How does a protein grip a surface where oily and aromatic side chains lie among charged ones? Covering the oily groups is favorable, but any polar group buried with them loses its water and needs a new partner. Here that surface belongs to a PrpR N-terminal domain-containing protein from Clostridioides difficile, and the binder is a nanobody. The structures and binding effects that follow, however plausible, are computed rather than measured.

Target sequence: MKEILVIAPTKGTYEKSIHIVKKNKYTNIDVVFGNLKEGIPLAEKSINHGTRIIISRGGTYNMLKATYNIPIVEIKVDAYDIIKSYKEVKKFQRTIWNNWI

Starting nanobody, the initial working design: QVQLQESGGGLVQAGGSLRLSCAASGNTSSIIAMGWYRQAPGKEREFVAGIISDENIRYADSVKGRFTISRDNAKNTVYLQMNSLKPEDTAVYYCAVPVTRGNTLDGYKDYWGQGTQVTVSS

Structure prediction before any mutation:
Amino acid sequence: MKEILVIAPTKGTYEKSIHIVKKNKYTNIDVVFGNLKEGIPLAEKSINHGTRIIISRGGTYNMLKATYNIPIVEIKVDAYDIIKSYKEVKKFQRTIWNNWI
Amino acid sequence: QVQLQESGGGLVQAGGSLRLSCAASGNTSSIIAMGWYRQAPGKEREFVAGIISDENIRYADSVKGRFTISRDNAKNTVYLQMNSLKPEDTAVYYCAVPVTRGNTLDGYKDYWGQGTQVTVSS
């Protein structure tokens, strides 16, 4: 399981998210399709297998944010927000490395 | 919060090997990365190795090729395999983990273990 998981709550968001991840060659992002009911089971399984950051949208985002104490990042407008979210994750990781090394 | 327990230290002959473990407990899903530092008597604590993911690993130049970091997320444990040990590797080894503040990327706090002694004799 990759360190970053996108839980896309609709087929449209899912397909666009896959396209964006492939186009930008993000090798550390997994994308799964899951509606509101599926969001918690998907998140739980993924966290147990190495996911540490979740990107999601709408009601799924709100429910994950209320349930978990790991970073949950919102897609506010559309799946193109994945690019912004990825940049924020990479900036955070660089901060960790800069403080450690 | 997070509690860390290192193990696997000890006395070993030069050229030998040791495997350090650091088991995390508590709020372990908030652990973004895991790392190892060491401190020899009279010296500053120095970075040894760190892992964010299998694709995002860093080593200090002094240990590259000899040490390997890995993690088991199901066990919330990070390992440091130390091969071809030298007397200058003698130090207390600490594991460290950054834990995010809440569920955002706005900041983090480092948690440290109590350390495990590694002594390499010639």

Numbering runs sequentially along each chain, without an antibody scheme. Every change is made in the nanobody.

Q: Met34 in CDR1 grazes target Trp100. In CDR2, Ile51 grazes target Trp97, while Asn56 hydrogen-bonds to that ring and lies against it. Would Met34Lys, Ile51Phe and Asn56Leu together outcompete the working design?

A: No, the variant is predicted to lose heavily, with no reliable pose. Positions 34 and 51 usually face a nanobody's core, so charge or bulk there may disturb the fold.

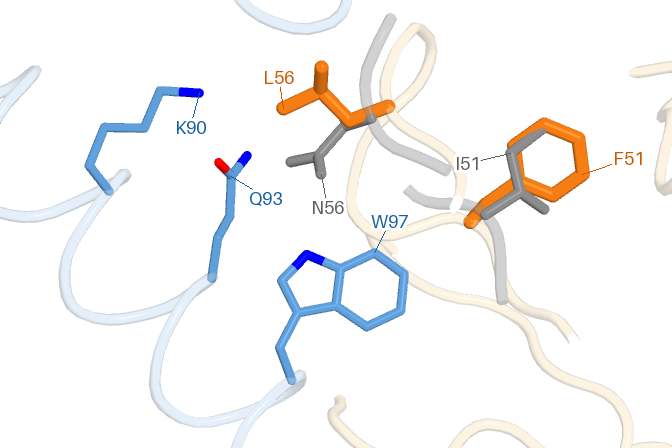
Asn56Leu and Ile51Phe are overlaid on the earlier pose near target Lys90, Gln93 and Trp97, with old side chains gray, new ones orange and target residues blue. Throughout, dashed lines are the polar contacts of just the one model drawn; some don't hold up in repeat predictions, and the text doesn't count them.

Q: Gly50 in CDR2 brushes target Trp97 and Trp100, and Ala96 in CDR3 brushes the latter. Asn103, also in CDR3, hydrogen-bonds to target Lys65 and the backbones of Tyr68 and Ile72. Do Gly50Ile, Ala96Trp and Asn103Asp tighten or loosen binding?

A: They are predicted to loosen it greatly, and the placement is uncertain. Crowding beside the tryptophans could be responsible, as could losing the amide's hydrogen-bond donor.

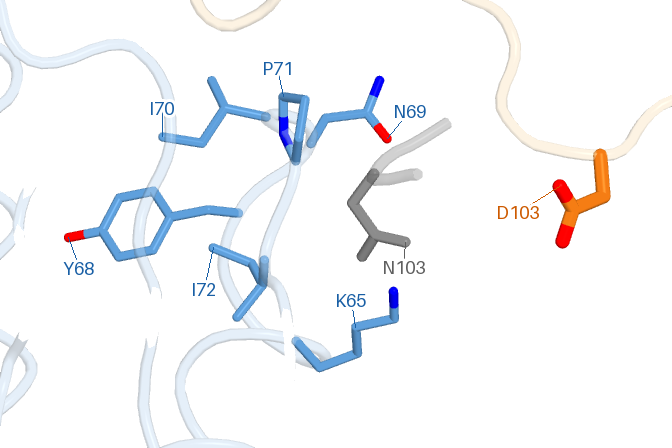
Asn103Asp is overlaid on the earlier pose near target Lys65, Tyr68 and Ile72.

Q: Ala33 in CDR1 rests on target Trp100, Asn103 holds its hydrogen bonds, and Thr104 skims target Lys65 and Pro71. Gain, loss or no change from Ala33Tyr, Asn103Ile and Thr104Trp?

A: A large predicted loss, without a trustworthy pose. Isoleucine's side chain cannot hydrogen-bond, and the added rings may not fit.

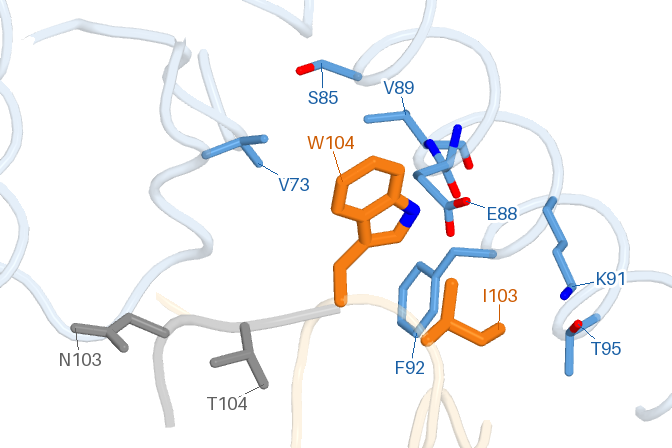
Asn103Ile and Thr104Trp are overlaid on the earlier pose near target Val73, Glu88 and Phe92.

Q: Ile52 in CDR2 contacts target Gln93 and Trp97, Asn56 bonds to the same tryptophan, and Pro98 in CDR3 contacts target Ile96 and Trp100. What follows from Ile52Val, Asn56Glu and Pro98Ala?

A: Improvement, predicted to be large, and this becomes the working design. Glu56 keeps the Trp97 bond and adds a salt bridge to target Lys90. Val52 now also reaches target Ile96, which Ala98 still touches, and framework Arg71 pairs with target Glu3 instead of sitting near the like-charged target Arg52. Smaller side chains may allow closer seating, but the credit is shared.

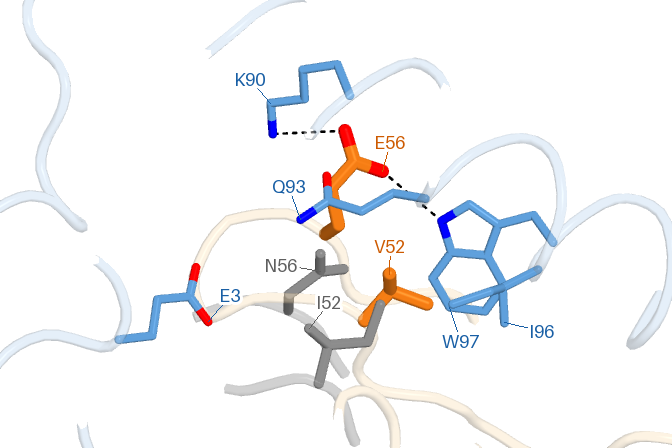
Ile52Val and Asn56Glu are shown with target Lys90, Gln93, Ile96 and Trp97.

Q: Ser29 in CDR1 only just reaches target Ile47, Arg52 and Ile70. Would ordering Ser29Arg give me a better binder?

A: Yes, by prediction, and the change is kept. Arg29 forms a salt bridge with target Glu44, lies along Ile47 and hydrogen-bonds to Asn48. Its long stem and charged tip appear to suit this partly oily, partly polar helix.

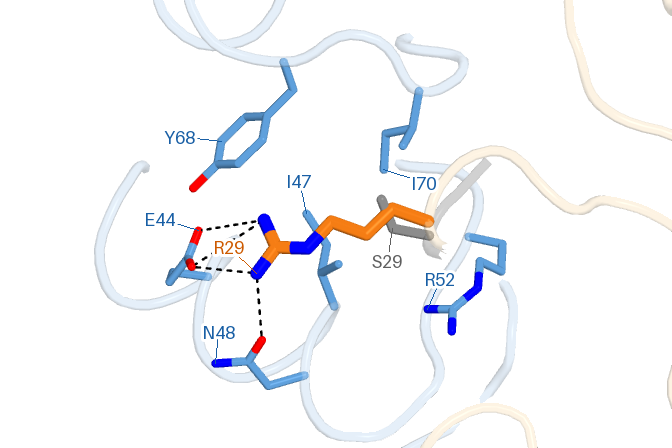
Ser29Arg is shown with target Glu44, Ile47 and Asn48.

Q: Ser53 in CDR2 lightly touches target Glu3, Asn28, Lys90 and Gln93. Thr104 skims target Lys65 and Pro71, and Asp110 in CDR3 hydrogen-bonds to target Asn99 and Trp100. Will the target be bound less tightly after Ser53Asn, Thr104Ile and Asp110His?

A: Yes, far less tightly in the model, and no dependable pose emerges. Crowding at 53 or loss of the carboxylate at 110 might contribute.

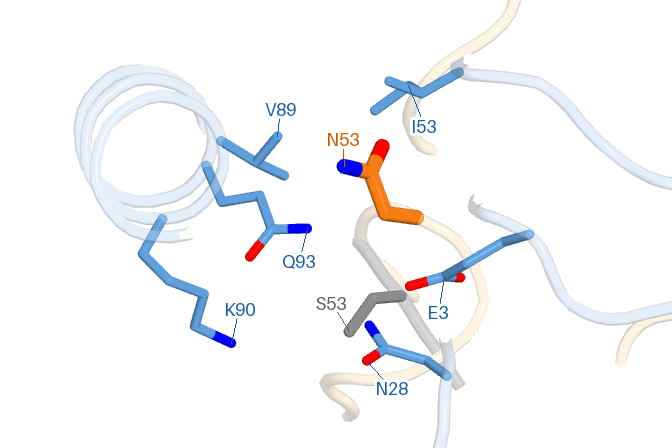
Ser53Asn is overlaid on the earlier pose near target Glu3, Asn28 and Gln93.

Q: Gly35 in CDR1 has only glancing contact with target Trp100. Would Gly35Asp outcompete the working design?

A: No, it is expected to lose badly. The nanobody adopts a different pose, with Asp35 hydrogen-bonded to target His19. The original arrangement probably has little room for a side chain here, especially a charged one.

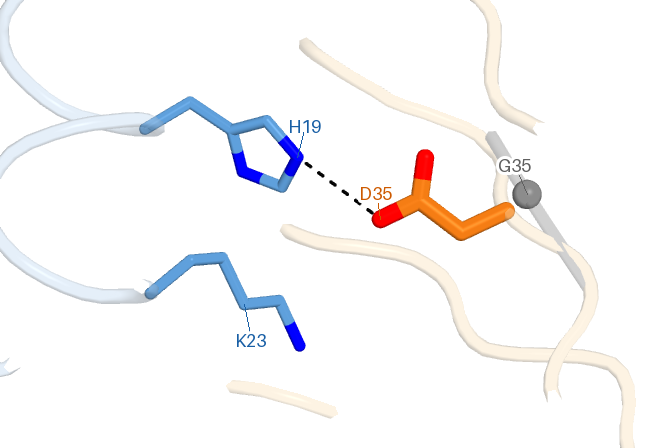
Gly35Asp is shown near target His19 and Lys23, with the earlier binder laid onto the variant's pose.

Q: Ile51 and Ile57 in CDR2 graze target Trp97, while Val52 nestles against target Gln93, Ile96 and Trp97. Do Ile51Phe, Val52Ala and Ile57Leu bind more tightly or more loosely?

A: More loosely, the prediction says. Phe51 adds no contact and Leu57 drifts off the target. Ala52 gains a backbone hydrogen bond to Gln93 but loses Ile96, and the binder's Arg71 loses its salt bridge. Alanine may be too short, though it is not tested alone.

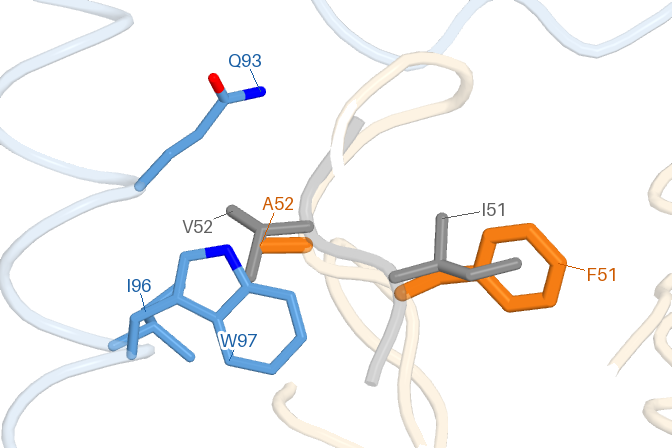
Val52Ala and Ile51Phe are shown with target Gln93, Ile96 and Trp97.

Q: Asp110 hydrogen-bonds to target Asn99 and Trp100. Gain, loss or no change from Asp110Val?

A: A predicted loss. Val110 hardly reaches Trp100, and framework Phe47 also loses its hold on that ring. Even beside an aromatic residue, hydrogen bonding seems to be worth more here than an oily surface.

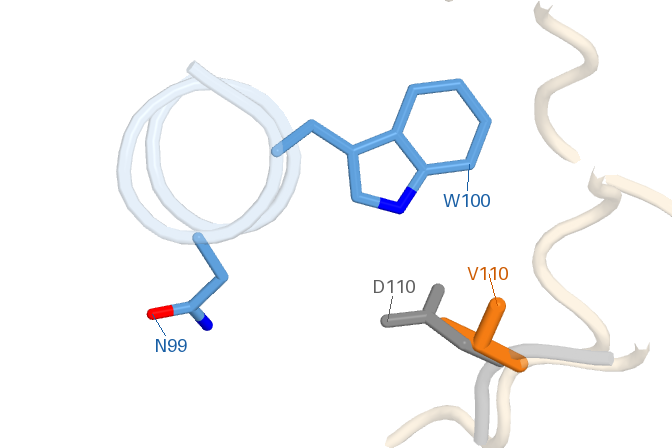
Asp110Val is shown with target Asn99 and Trp100.

Q: Gly35 sits at the edge of contact with target Trp100. What verdict describes the effect of Gly35Trp?

A: Decline, and a steep one as modelled. Trp35 does press against target Ile96 and Trp100, and the binder's Ala96, Asp110 and Trp112 gain packing on Trp100. Yet its Ala33 and Phe47 lose theirs. As with aspartate, the side chain seems to take space the target's ring needs.

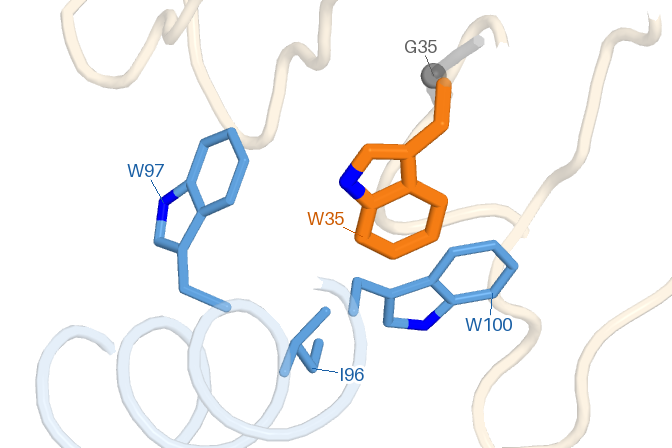
Gly35Trp is shown with target Ile96, Trp97 and Trp100.

Q: Arg29 pairs with target Glu44, Val52 contacts target Gln93, Ile96 and Trp97, and Asn103 bonds to target Lys65, Tyr68 and Ile72. Would Arg29Ser, Val52Ile and Asn103Ser give me a better binder?

A: No, a much worse one is predicted. Ser29 trades the salt bridge for a backbone bond to target Arg52, and Ile52 misses Ile96. Ser103 keeps bonds to Lys65 and Ile72 but loses Tyr68 and its packing. Undoing the helpful arginine likely explains part of the drop.

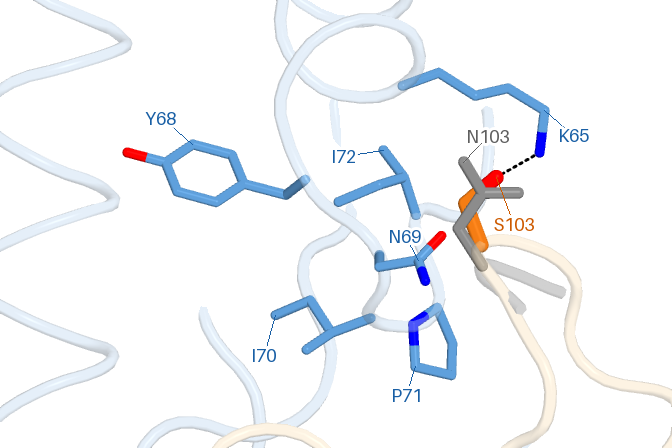
Asn103Ser is shown with target Lys65, Tyr68 and Ile72.

Q: Asn103 also lies against target Lys65 and Asn69, while Asp110 links target Asn99 and Trp100. Will binding be less tight after Asn103Gly and Asp110Thr?

A: Yes, it is computed to weaken. Gly103 makes only backbone bonds, to target Asn69 and Ile72, and Thr110 keeps Trp100 but loses Asn99. Each thins a polar network, so either may be costly.

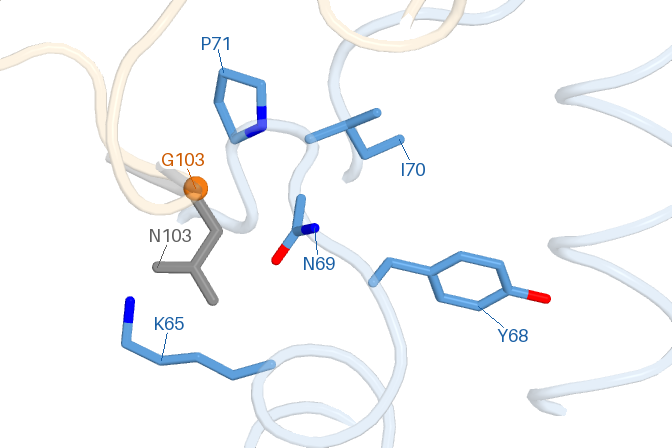
Asn103Gly is shown with target Lys65, Tyr68 and Asn69.

Q: Ser53 makes faint contact with target Glu3, Asn28, Lys90 and Gln93. Would Ser53Arg outcompete the working design?

A: No, it is predicted to fall far behind. Arg53 forms a salt bridge with Glu3 and leans on Gln93, but the binder's Asp54 loses its backbone bond to Glu3 and its Ala33 leaves target Ile96. The site may be too cramped for a larger residue, however well its charge matches.

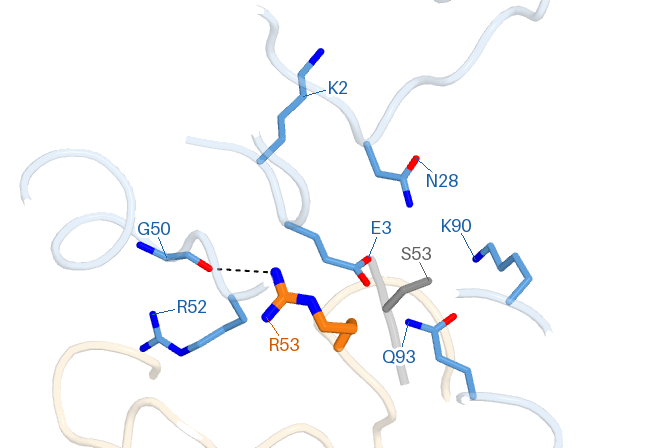
Ser53Arg is shown with target Glu3, Asn28 and Gln93.

Q: Met34 grazes target Trp100, Ser53 grazes target Glu3, and Glu56 engages target Lys90 and Trp97. Is binding tighter or looser with Met34Trp, Ser53Thr and Glu56Gln?

A: Looser, in the model. Trp34 gains nothing, and Thr53 rests on Glu3. Gln56 hydrogen-bonds to target Gln93 and Trp97 but, being neutral, gives up the Lys90 salt bridge, one plausible cause.

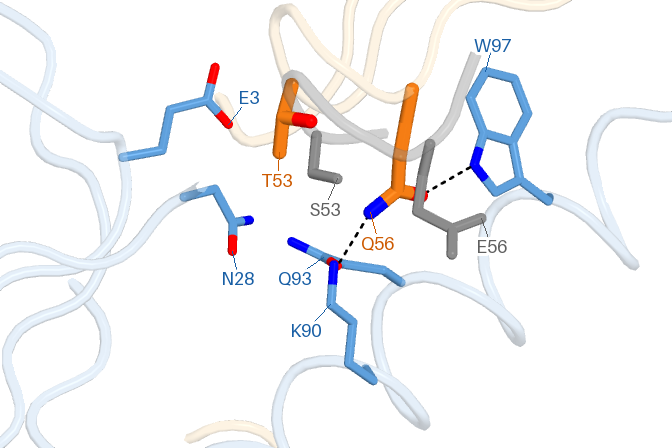
Glu56Gln and Ser53Thr are shown with target Glu3, Lys90, Gln93 and Trp97.

Q: In CDR2, Asp54 bonds through its backbone to target Glu3, with their negative charges close together. Glu55 hydrogen-bonds to target Thr27 and touches Asn28. Gain, loss or no change from Asp54Pro and Glu55Asp?

A: A predicted gain, and both changes join the working design. Pro54 fits against target Ile4, Asn28 and Val89, while Asp55 hydrogen-bonds to Asn28 and Gln93. The binder's Ser53 now bonds to target Glu3 and Gln93. Replacing repulsion with nonpolar contact probably helps, and the shorter acid may too.

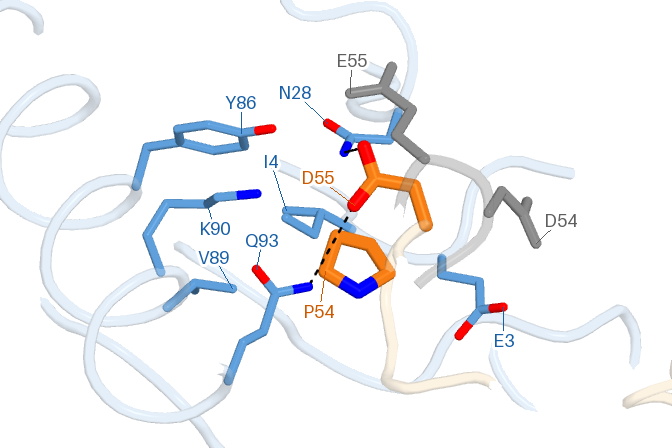
Asp54Pro and Glu55Asp are shown with target Glu3, Ile4, Asn28, Val89 and Gln93.

Q: Glu56 pairs with target Lys90 and contacts Gln93 and Trp97, while Ala96 rests on target Trp100. What comes of Glu56Asn and Ala96Phe?

A: Decline, predicted to be severe. Asn56 bonds to Gln93 and Trp97 but lacks the salt bridge. Phe96 touches Trp100, yet framework Tyr37 loses its packing there. Lost charge and crowding could both matter.

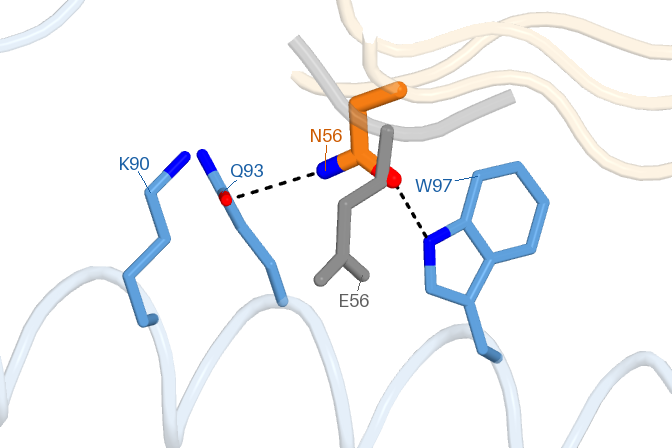
Glu56Asn is shown with target Lys90, Gln93 and Trp97.

The best design overall carries Ser29Arg, Ile52Val, Asp54Pro, Glu55Asp, Asn56Glu and Pro98Ala. It is predicted to bind far better than the starting nanobody, with a confidently modelled interface.

Final sequence: QVQLQESGGGLVQAGGSLRLSCAASGNTRSIIAMGWYRQAPGKEREFVAGIVSPDEIRYADSVKGRFTISRDNAKNTVYLQMNSLKPEDTAVYYCAVAVTRGNTLDGYKDYWGQGTQVTVSS

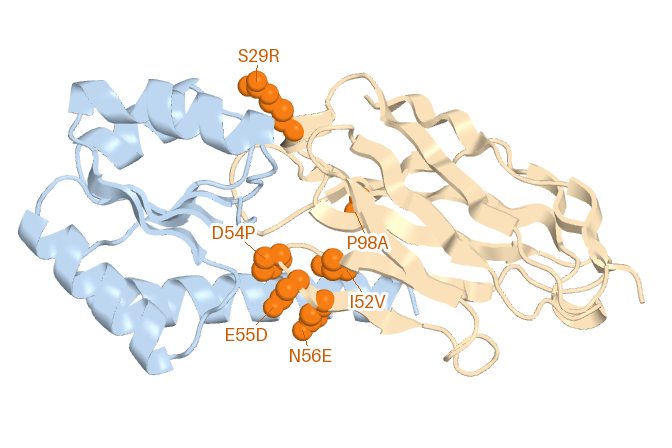
The final complex is shown with the target pale blue, the binder pale orange and the changed side chains as orange spheres.

The predictions favor a binder that cradles target Trp97 and Trp100, using aromatic Tyr37 and Phe47, valine at 52, and small residues at 33, 35, 96 and 98. The binder's Leu105 and Tyr108, never varied, cover the oily patch around target Phe92.

Around this center, they favor arginine at 29 for target Glu44, and aspartate at 110 for target Asn99 and Trp100. On evidence from combined changes, they also favor glutamate at 56 for target Lys90, asparagine at 103 for target Lys65 and the nearby backbone, and proline at 54 followed by aspartate at 55.

They argue against adding a side chain at 35, enlarging Ser53, stripping hydrogen bonds from 103 or 110, and probably placing an acid at 54 beside target Glu3. On this surface, a new contact is expected to help only when the surrounding fit survives it.